The target is a cupin domain-containing protein from an unclassified Streptomyces, and the sequence shown may be one domain of it.

Target sequence: MLSAEATAGLQAELLATGKIRNGLSITATGPTEITYRRVSLQPSGFTGWHYHPGPVAVVVKSGVLTRMFCDGSSEVSGPGESIIEPAGPEHVHAGCNRGDVPVVLYMVYFIPHGAEHAVATEVPPIWQPSGIPAPTGLETAA

Starting binder, a nanobody (VHH): DVQLQESGGGLVQAGGSLRLSCAASGSLSSFISVGWWRQAPGKEREFVARITDEGRINLADSVKGRFTISIDSAENTLALQMNRLKPEDTAVYYCFALRYGMYWGQGTQVTVSS

The predicted pose of the binder on its target:
């Protein structure tokens, strides 16, 4: 970006960079809080099932993140990849670390003022033991 | 209420191809995800493929490179092109659509003979 000698008194630290495969659209209408969070998910770690009241952008800094969705599908994202998690209660998902090193994520939340960053939910029916096998390595929510 | 109807199942020799279709009573674009699950005799249901409303496609590892999922917007149908079929692909295939809950079709039988 800038050379080390382009300005005086400037200190900058690059936290994470990631690419999005399918383009990016983020919309927030009304009062919105922007929160930056570094998240570390240990091997066998599990986020619990949840949704976000507003969109979230995620950069995978290290490790390999597995995300599971209400339709029974999953996605794997590795270092340098980015994810946009859409808002709303129809977008319930969970994350887990099936690898042997920590997953480190840099996250930006665009959440309606006063709302929670994540809203915990029950396990989606497609993932419950009664009719569909639980994912191998599913851990209790942290 | 949403109704889904699969078609295109049948008997095929190993190495052959089939194309499944799923017709929906409402616009497929109104769902956050549409796709296919399958269940072989005596086994639990398993995920096959899905497309999101943003165009993301996910396939199960066991079918990658052999199956293709698509939406025909003119016909408002979801399709599953199944190539290089194996006896292990023998199952009832169910179309699904996700909004706030999951809607399922009644299933179509695919039988792959060796």

The site centres on the target's C70–D71 loop and the following strand, G72 to E75. It also includes a loop carrying P89, E90 and H91, and the helix residue I126. Numbering is sequential along each chain and follows no antibody scheme. None of these binders has been made or assayed, so all structures and outcomes are computed predictions.

## Variant 1: I32F

The binder's I32, in CDR1, rests against target E90 and H91. What happens when I32F puts an aromatic ring there?

Result: The variant ranks far lower than the starting design. No reliable binding pose emerges, perhaps because the ring is too bulky to sit beside this target loop.

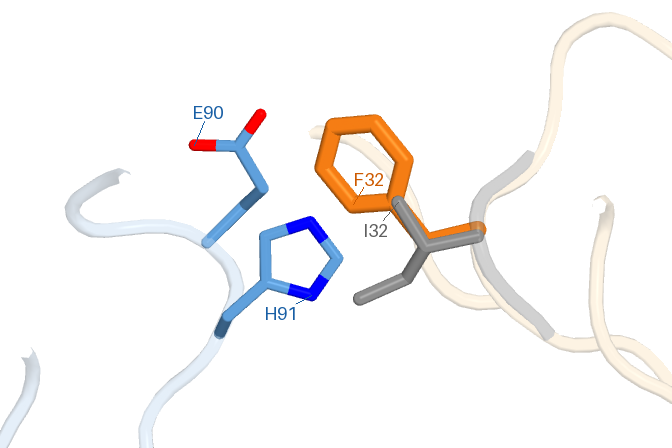
I32F near target E90 and H91, overlaid on the earlier pose, with the old side chain gray, the new one orange and target residues blue. Only one of the repeated predictions is pictured each time, with dashes for its possible hydrogen bonds; the text follows the consensus of the predictions, so the two can differ.

## Variant 2: Y100L

In the binder's CDR3, Y100 lies against target P89 and E90. How does Y100L, which trades the ring for a smaller aliphatic group, fare?

Result: The substitution is expected to enhance affinity, and this variant becomes the running best. L100 touches the same residues, which suggests that a nonpolar surface against the proline is enough, without tyrosine's ring or hydroxyl.

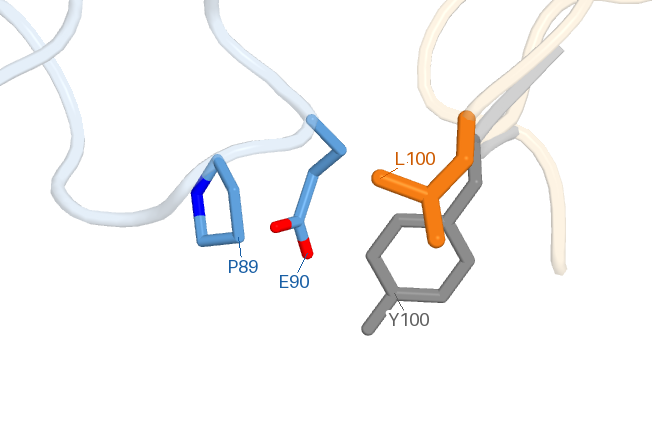
Y100L beside target P89 and E90.

## Variant 3: N58Y/F96S

Binder N58 in CDR2 touches target E75, while F96 in CDR3 lies against target D71. What does N58Y/F96S do by enlarging one and shrinking the other?

Result: The calculation strongly disfavors the pair and finds no dependable pose. Lost packing around D71 is a plausible cause, but the tyrosine could also contribute.

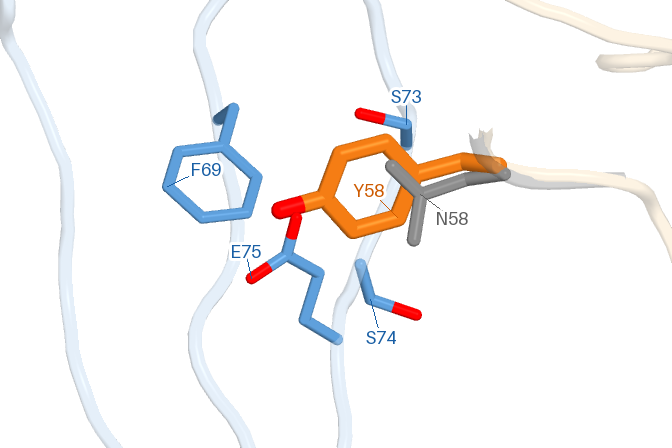
N58Y overlaid on the earlier pose, near target F69, S73, S74 and E75.

## Variant 4: R99P/L100I

In CDR3, binder R99 only grazes target E90, and L100 contacts P89 and E90. How does the loop respond to R99P/L100I?

Result: This variant comes out far behind in the prediction, with its placement uncertain. Proline removes a positive charge and restricts the backbone, while isoleucine branches closer to the backbone than leucine. Either might unsettle the loop.

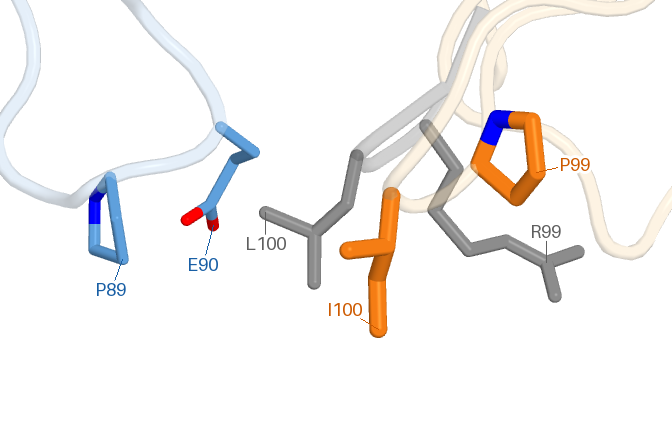
R99P and L100I with target P89 and E90.

## Variant 5: R56S

The binder's R56, in CDR2, forms a salt bridge with target E75. What is the effect of R56S, which leaves a short, neutral side chain?

Result: R56S is expected to reduce affinity sharply, and the complex is no longer modelled with confidence. Serine has neither arginine's reach nor its charge, so the salt bridge probably matters.

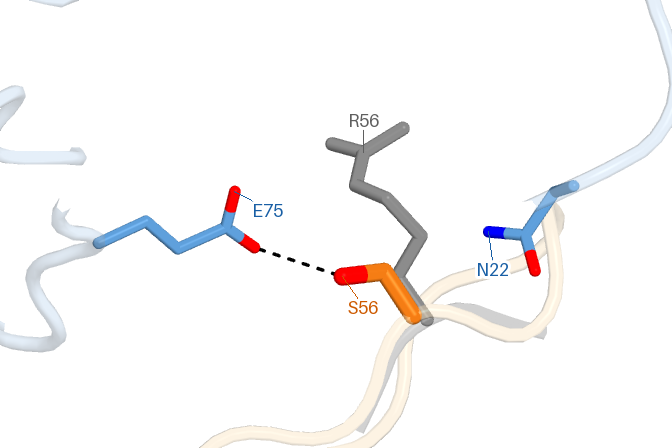
R56S with target N22 and E75.

## Variant 6: S33D

Binder S33, in CDR1, hydrogen-bonds to target D71. What follows when S33D makes this position acidic?

Result: The change is predicted to be strongly deleterious and yields no trustworthy pose. A likely reason is that it replaces a hydrogen-bond donor with a carboxylate that repels D71.

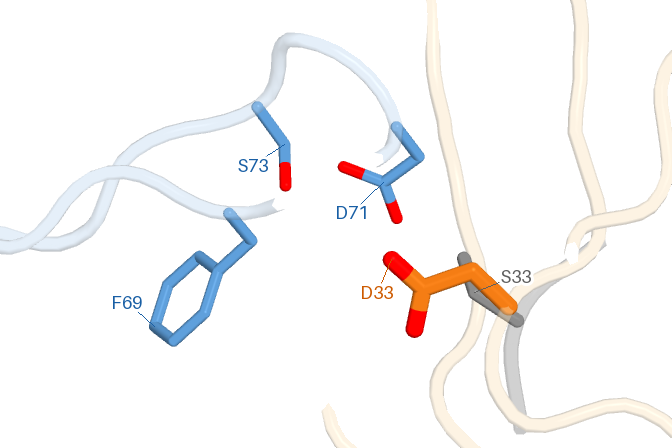
S33D overlaid on the earlier pose, near target F69, D71 and S73.

## Variant 7: S33R/L100I

Binder S33 partners target D71, and L100 meets target P89 and E90. How does S33R/L100I, adding a positive charge and shifting a branch point, compare?

Result: It ranks far below the running best, without a settled pose. Arginine complements D71 in charge but may be too long for serine's place. L100I, present here and in variant 4, could also be responsible.

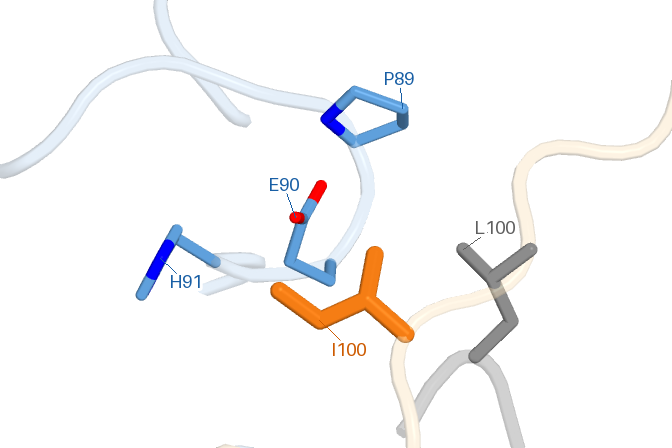
L100I overlaid on the earlier pose, near target P89, E90 and H91.

## Variant 8: F96A/L98H

The binder's CDR3 residues F96 and L98 lie against the target's C70–D71 loop. What happens when F96A/L98H makes the first small and the second more polar?

Result: Predicted affinity falls steeply, and no clear binding arrangement remains. Both substitutions plausibly erode the nonpolar cover over this loop, though their effects cannot be separated.

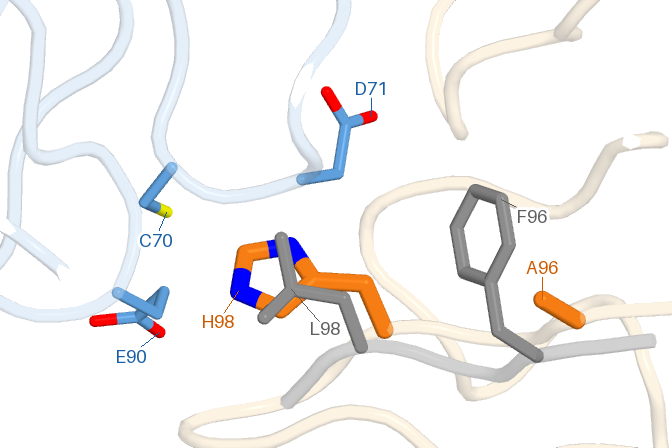
F96A and L98H with target C70, D71 and E90.

## Variant 9: F96L

F96L keeps the binder position next to target D71 hydrophobic but removes its ring. How does leucine compare with phenylalanine?

Result: Leucine is heavily disfavored by the calculation, which cannot place the binder reliably. Hydrophobicity alone seems insufficient here, and the ring's size or flat shape probably counts.

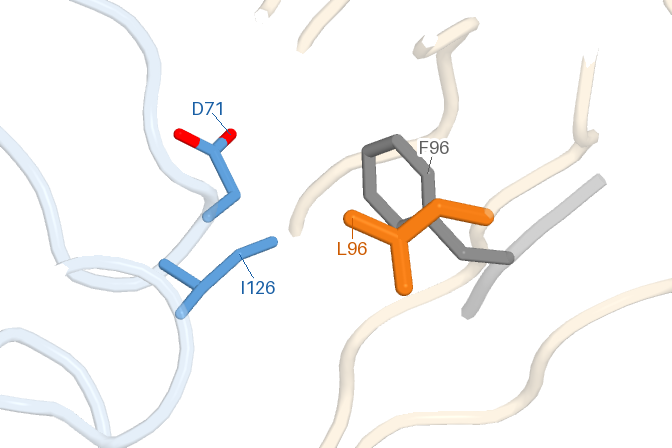
F96L with target D71 and I126.

## Variant 10: S33P

Binder S33 offers a hydrogen bond to target D71. What does the compact, rigid proline of S33P do in its place?

Result: The variant trails far behind in the prediction and has no convincing pose. Proline cannot donate a hydrogen bond and may also distort CDR1.

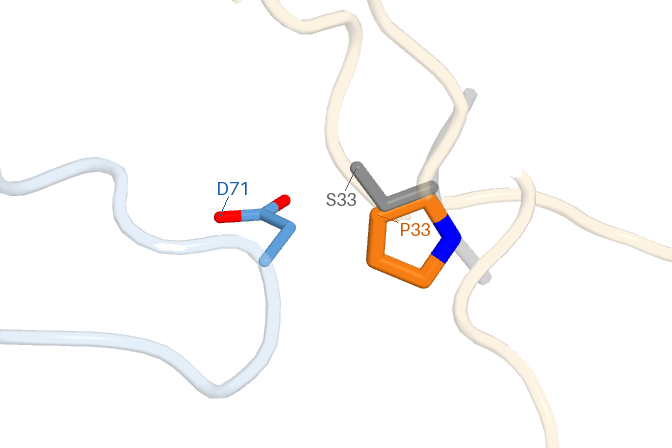
S33P overlaid on the earlier pose, beside target D71.

## Variant 11: N58Y/F96K

Binder N58 contacts target E75, and F96 contacts target D71. How does N58Y/F96K fare, with a ring near the first acid and a positive charge near the second?

Result: The pair is predicted to be highly deleterious, leaving the binding mode unresolved. Every variant that replaces F96 has ranked far lower, so losing its ring may be explanation enough. The share of N58Y is unknown.

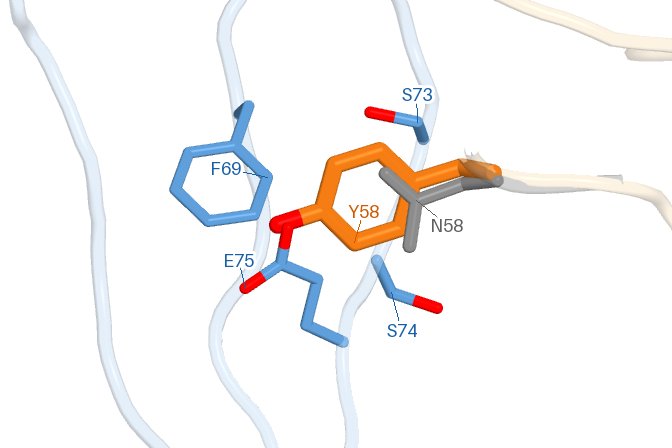
N58Y overlaid on the earlier pose, with target F69, S73, S74 and E75.

## Variant 12: I32Y

Binder I32 sits against target E90 and H91. What comes of I32Y, which supplies a ring tipped with a hydroxyl?

Result: This variant ranks lower than the running best. Y32 touches E90 but no longer H91, and binder L100 loses its contact with target P89. The larger side chain appears to disturb the fit along this loop.

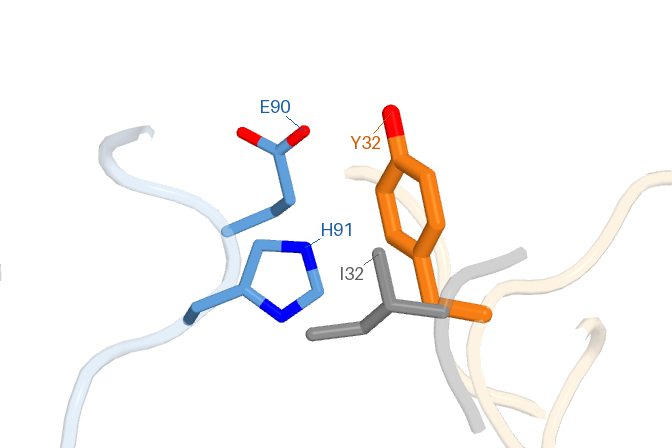
I32Y beside target E90 and H91.

## Variant 13: M102A

In CDR3, binder M102 reaches both target D71 and I126. What happens when M102A trims it to a methyl group?

Result: The substitution is expected to reduce affinity greatly, and no credible pose is found. Alanine is probably too short to fill the space that methionine occupies beside D71.

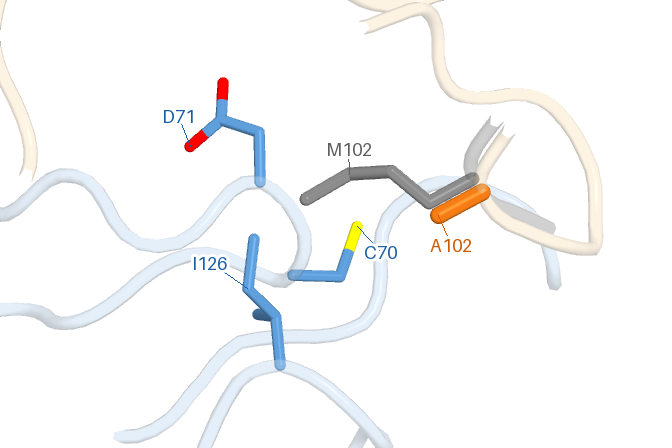
M102A with target C70, D71 and I126.

## Variant 14: I32W

I32W places the largest aromatic side chain where binder I32 meets target E90 and H91. How does it compare?

Result: Tryptophan comes out far behind in the prediction, with no reliable placement. Phenylalanine, tyrosine and tryptophan all trail isoleucine, which points to limited room at this position.

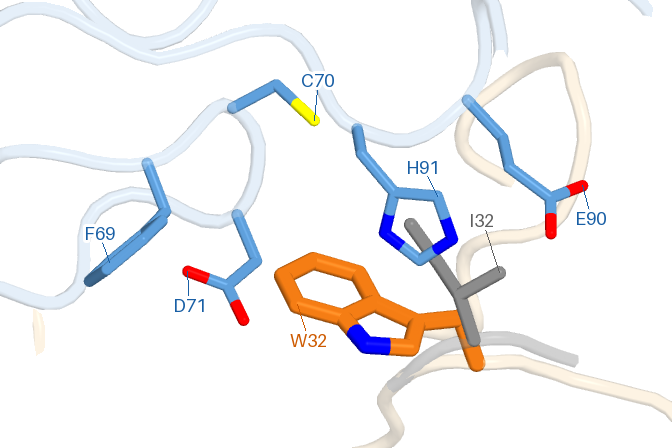
I32W with target F69, C70, D71, E90 and H91.

## Variant 15: E54D

Binder E54, in CDR2, only brushes target P86. What does E54D do by shortening the side chain while keeping its charge?

Result: The calculation favors it, and E54D joins Y100L in the running best. D54 makes only glancing contact with target N22, and binder M102 loses its contact with target I126. These changes do not explain the gain.

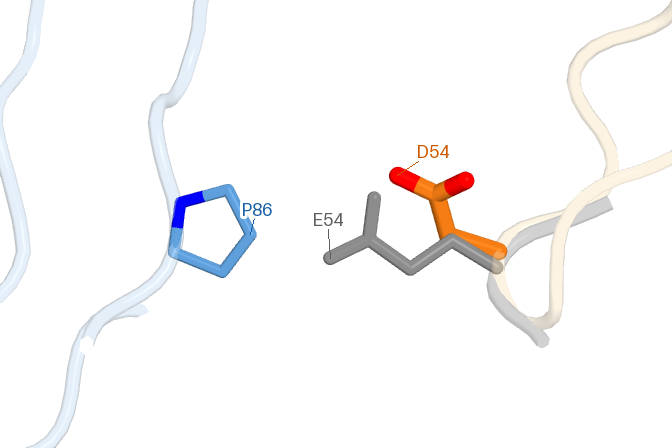
E54D near target P86.

## Variant 16: L100R

Binder L100 rests on target P89 and E90. What happens when L100R brings a positive charge near that glutamate?

Result: The variant ranks far lower. R100 hardly reaches E90 and no longer lies against P89. Binder S33 gains packing against target D71, but binder F47 and R50 lose theirs against target G72 and D71, respectively. Nonpolar fit seems to matter more here than opposite charge.

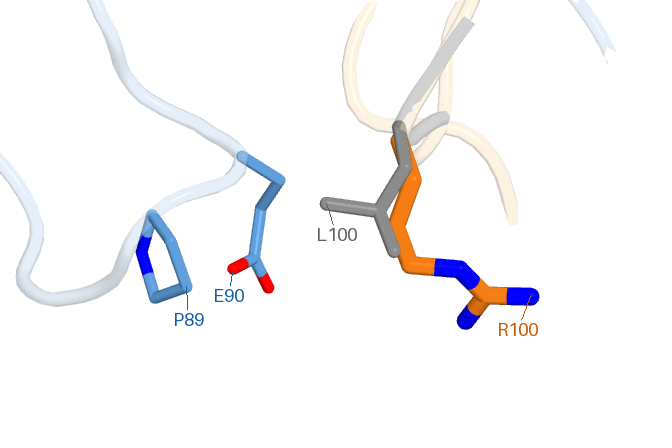
L100R beside target P89 and E90.

## Variant 17: N58H/Y103R

Binder N58 touches target E75, while Y103 in CDR3 just skims target E139. How does N58H/Y103R fare beside these acids?

Result: It is predicted to be strongly deleterious, and its pose is uncertain. Histidine may crowd the target strand, or Y103 may help support CDR3, but neither substitution is tried alone.

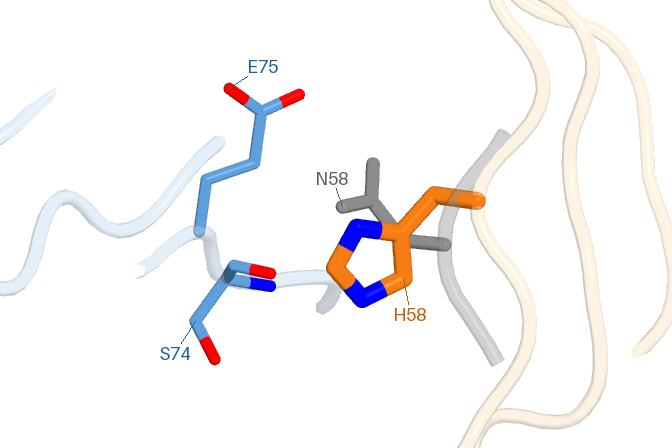
N58H with target S74 and E75.

## Variant 18: I32V/N58V

Binder I32 contacts target E90 and H91, and N58 contacts target E75. What does I32V/N58V do with a small, branched side chain at each position?

Result: The pair comes out ahead in the prediction and becomes the running best. V32 keeps both contacts, while V58 only lightly touches target S73, S74 and E75. Binder F47 and Y94 lose contact with target G72 and P135, respectively. Compact side chains may ease the fit, but the contacts give no clear explanation, and neither substitution can take the credit alone.

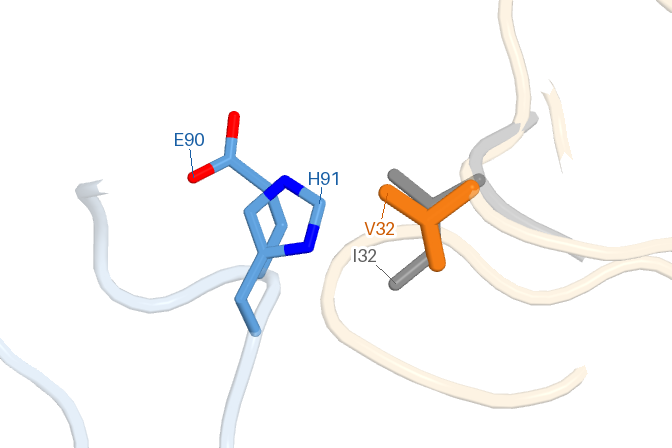
I32V beside target E90 and H91.

## What the target wants from a binder

The best design overall carries I32V/E54D/N58V/Y100L. It ranks far higher than the start, and its interface is predicted with confidence.

Final sequence: DVQLQESGGGLVQAGGSLRLSCAASGSLSSFVSVGWWRQAPGKEREFVARITDDGRIVLADSVKGRFTISIDSAENTLALQMNRLKPEDTAVYYCFALRLGMYWGQGTQVTVSS

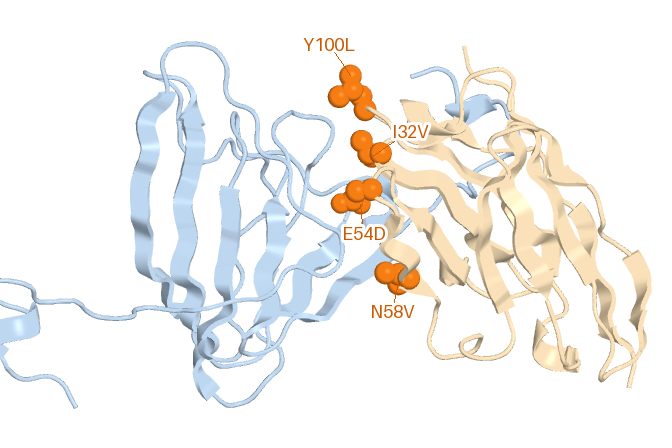
The final complex, with the target pale blue, the binder pale orange and side chains that differ from the start as orange spheres.

The predictions favor a binder that surrounds target D71 with polar partners and close packing. Binder S33 hydrogen-bonds to it, R50 forms a salt bridge and W37 bonds to its backbone, while F96 and M102 lie against it and L98 covers neighbouring C70. Single substitutions support keeping serine at 33, the aromatic ring at 96 and a long nonpolar side chain at 102.

Target E75 pairs with binder R50 and R56, and the calculation strongly prefers arginine to serine at 56, even though target R67 is close by. In the framework, W37 and W104 meet target I126, and F47 meets target S73. These residues and R50 are never varied, so their importance is inferred from contacts alone.

Against the target's P89–H91 loop, the predictions favor modest aliphatic side chains: valine or isoleucine at 32 and leucine at 100. At the margins, they favor aspartate at 54 and accept valine at 58 alongside V32. They argue against aromatic rings at 32, aspartate or proline at 33, and smaller side chains at 96 or 102. Although the site is rich in acids, every variant that adds arginine or lysine ranks far lower, with only L100R isolating the effect, so a nearby acid is not reason enough to trade a close fit for a positive charge.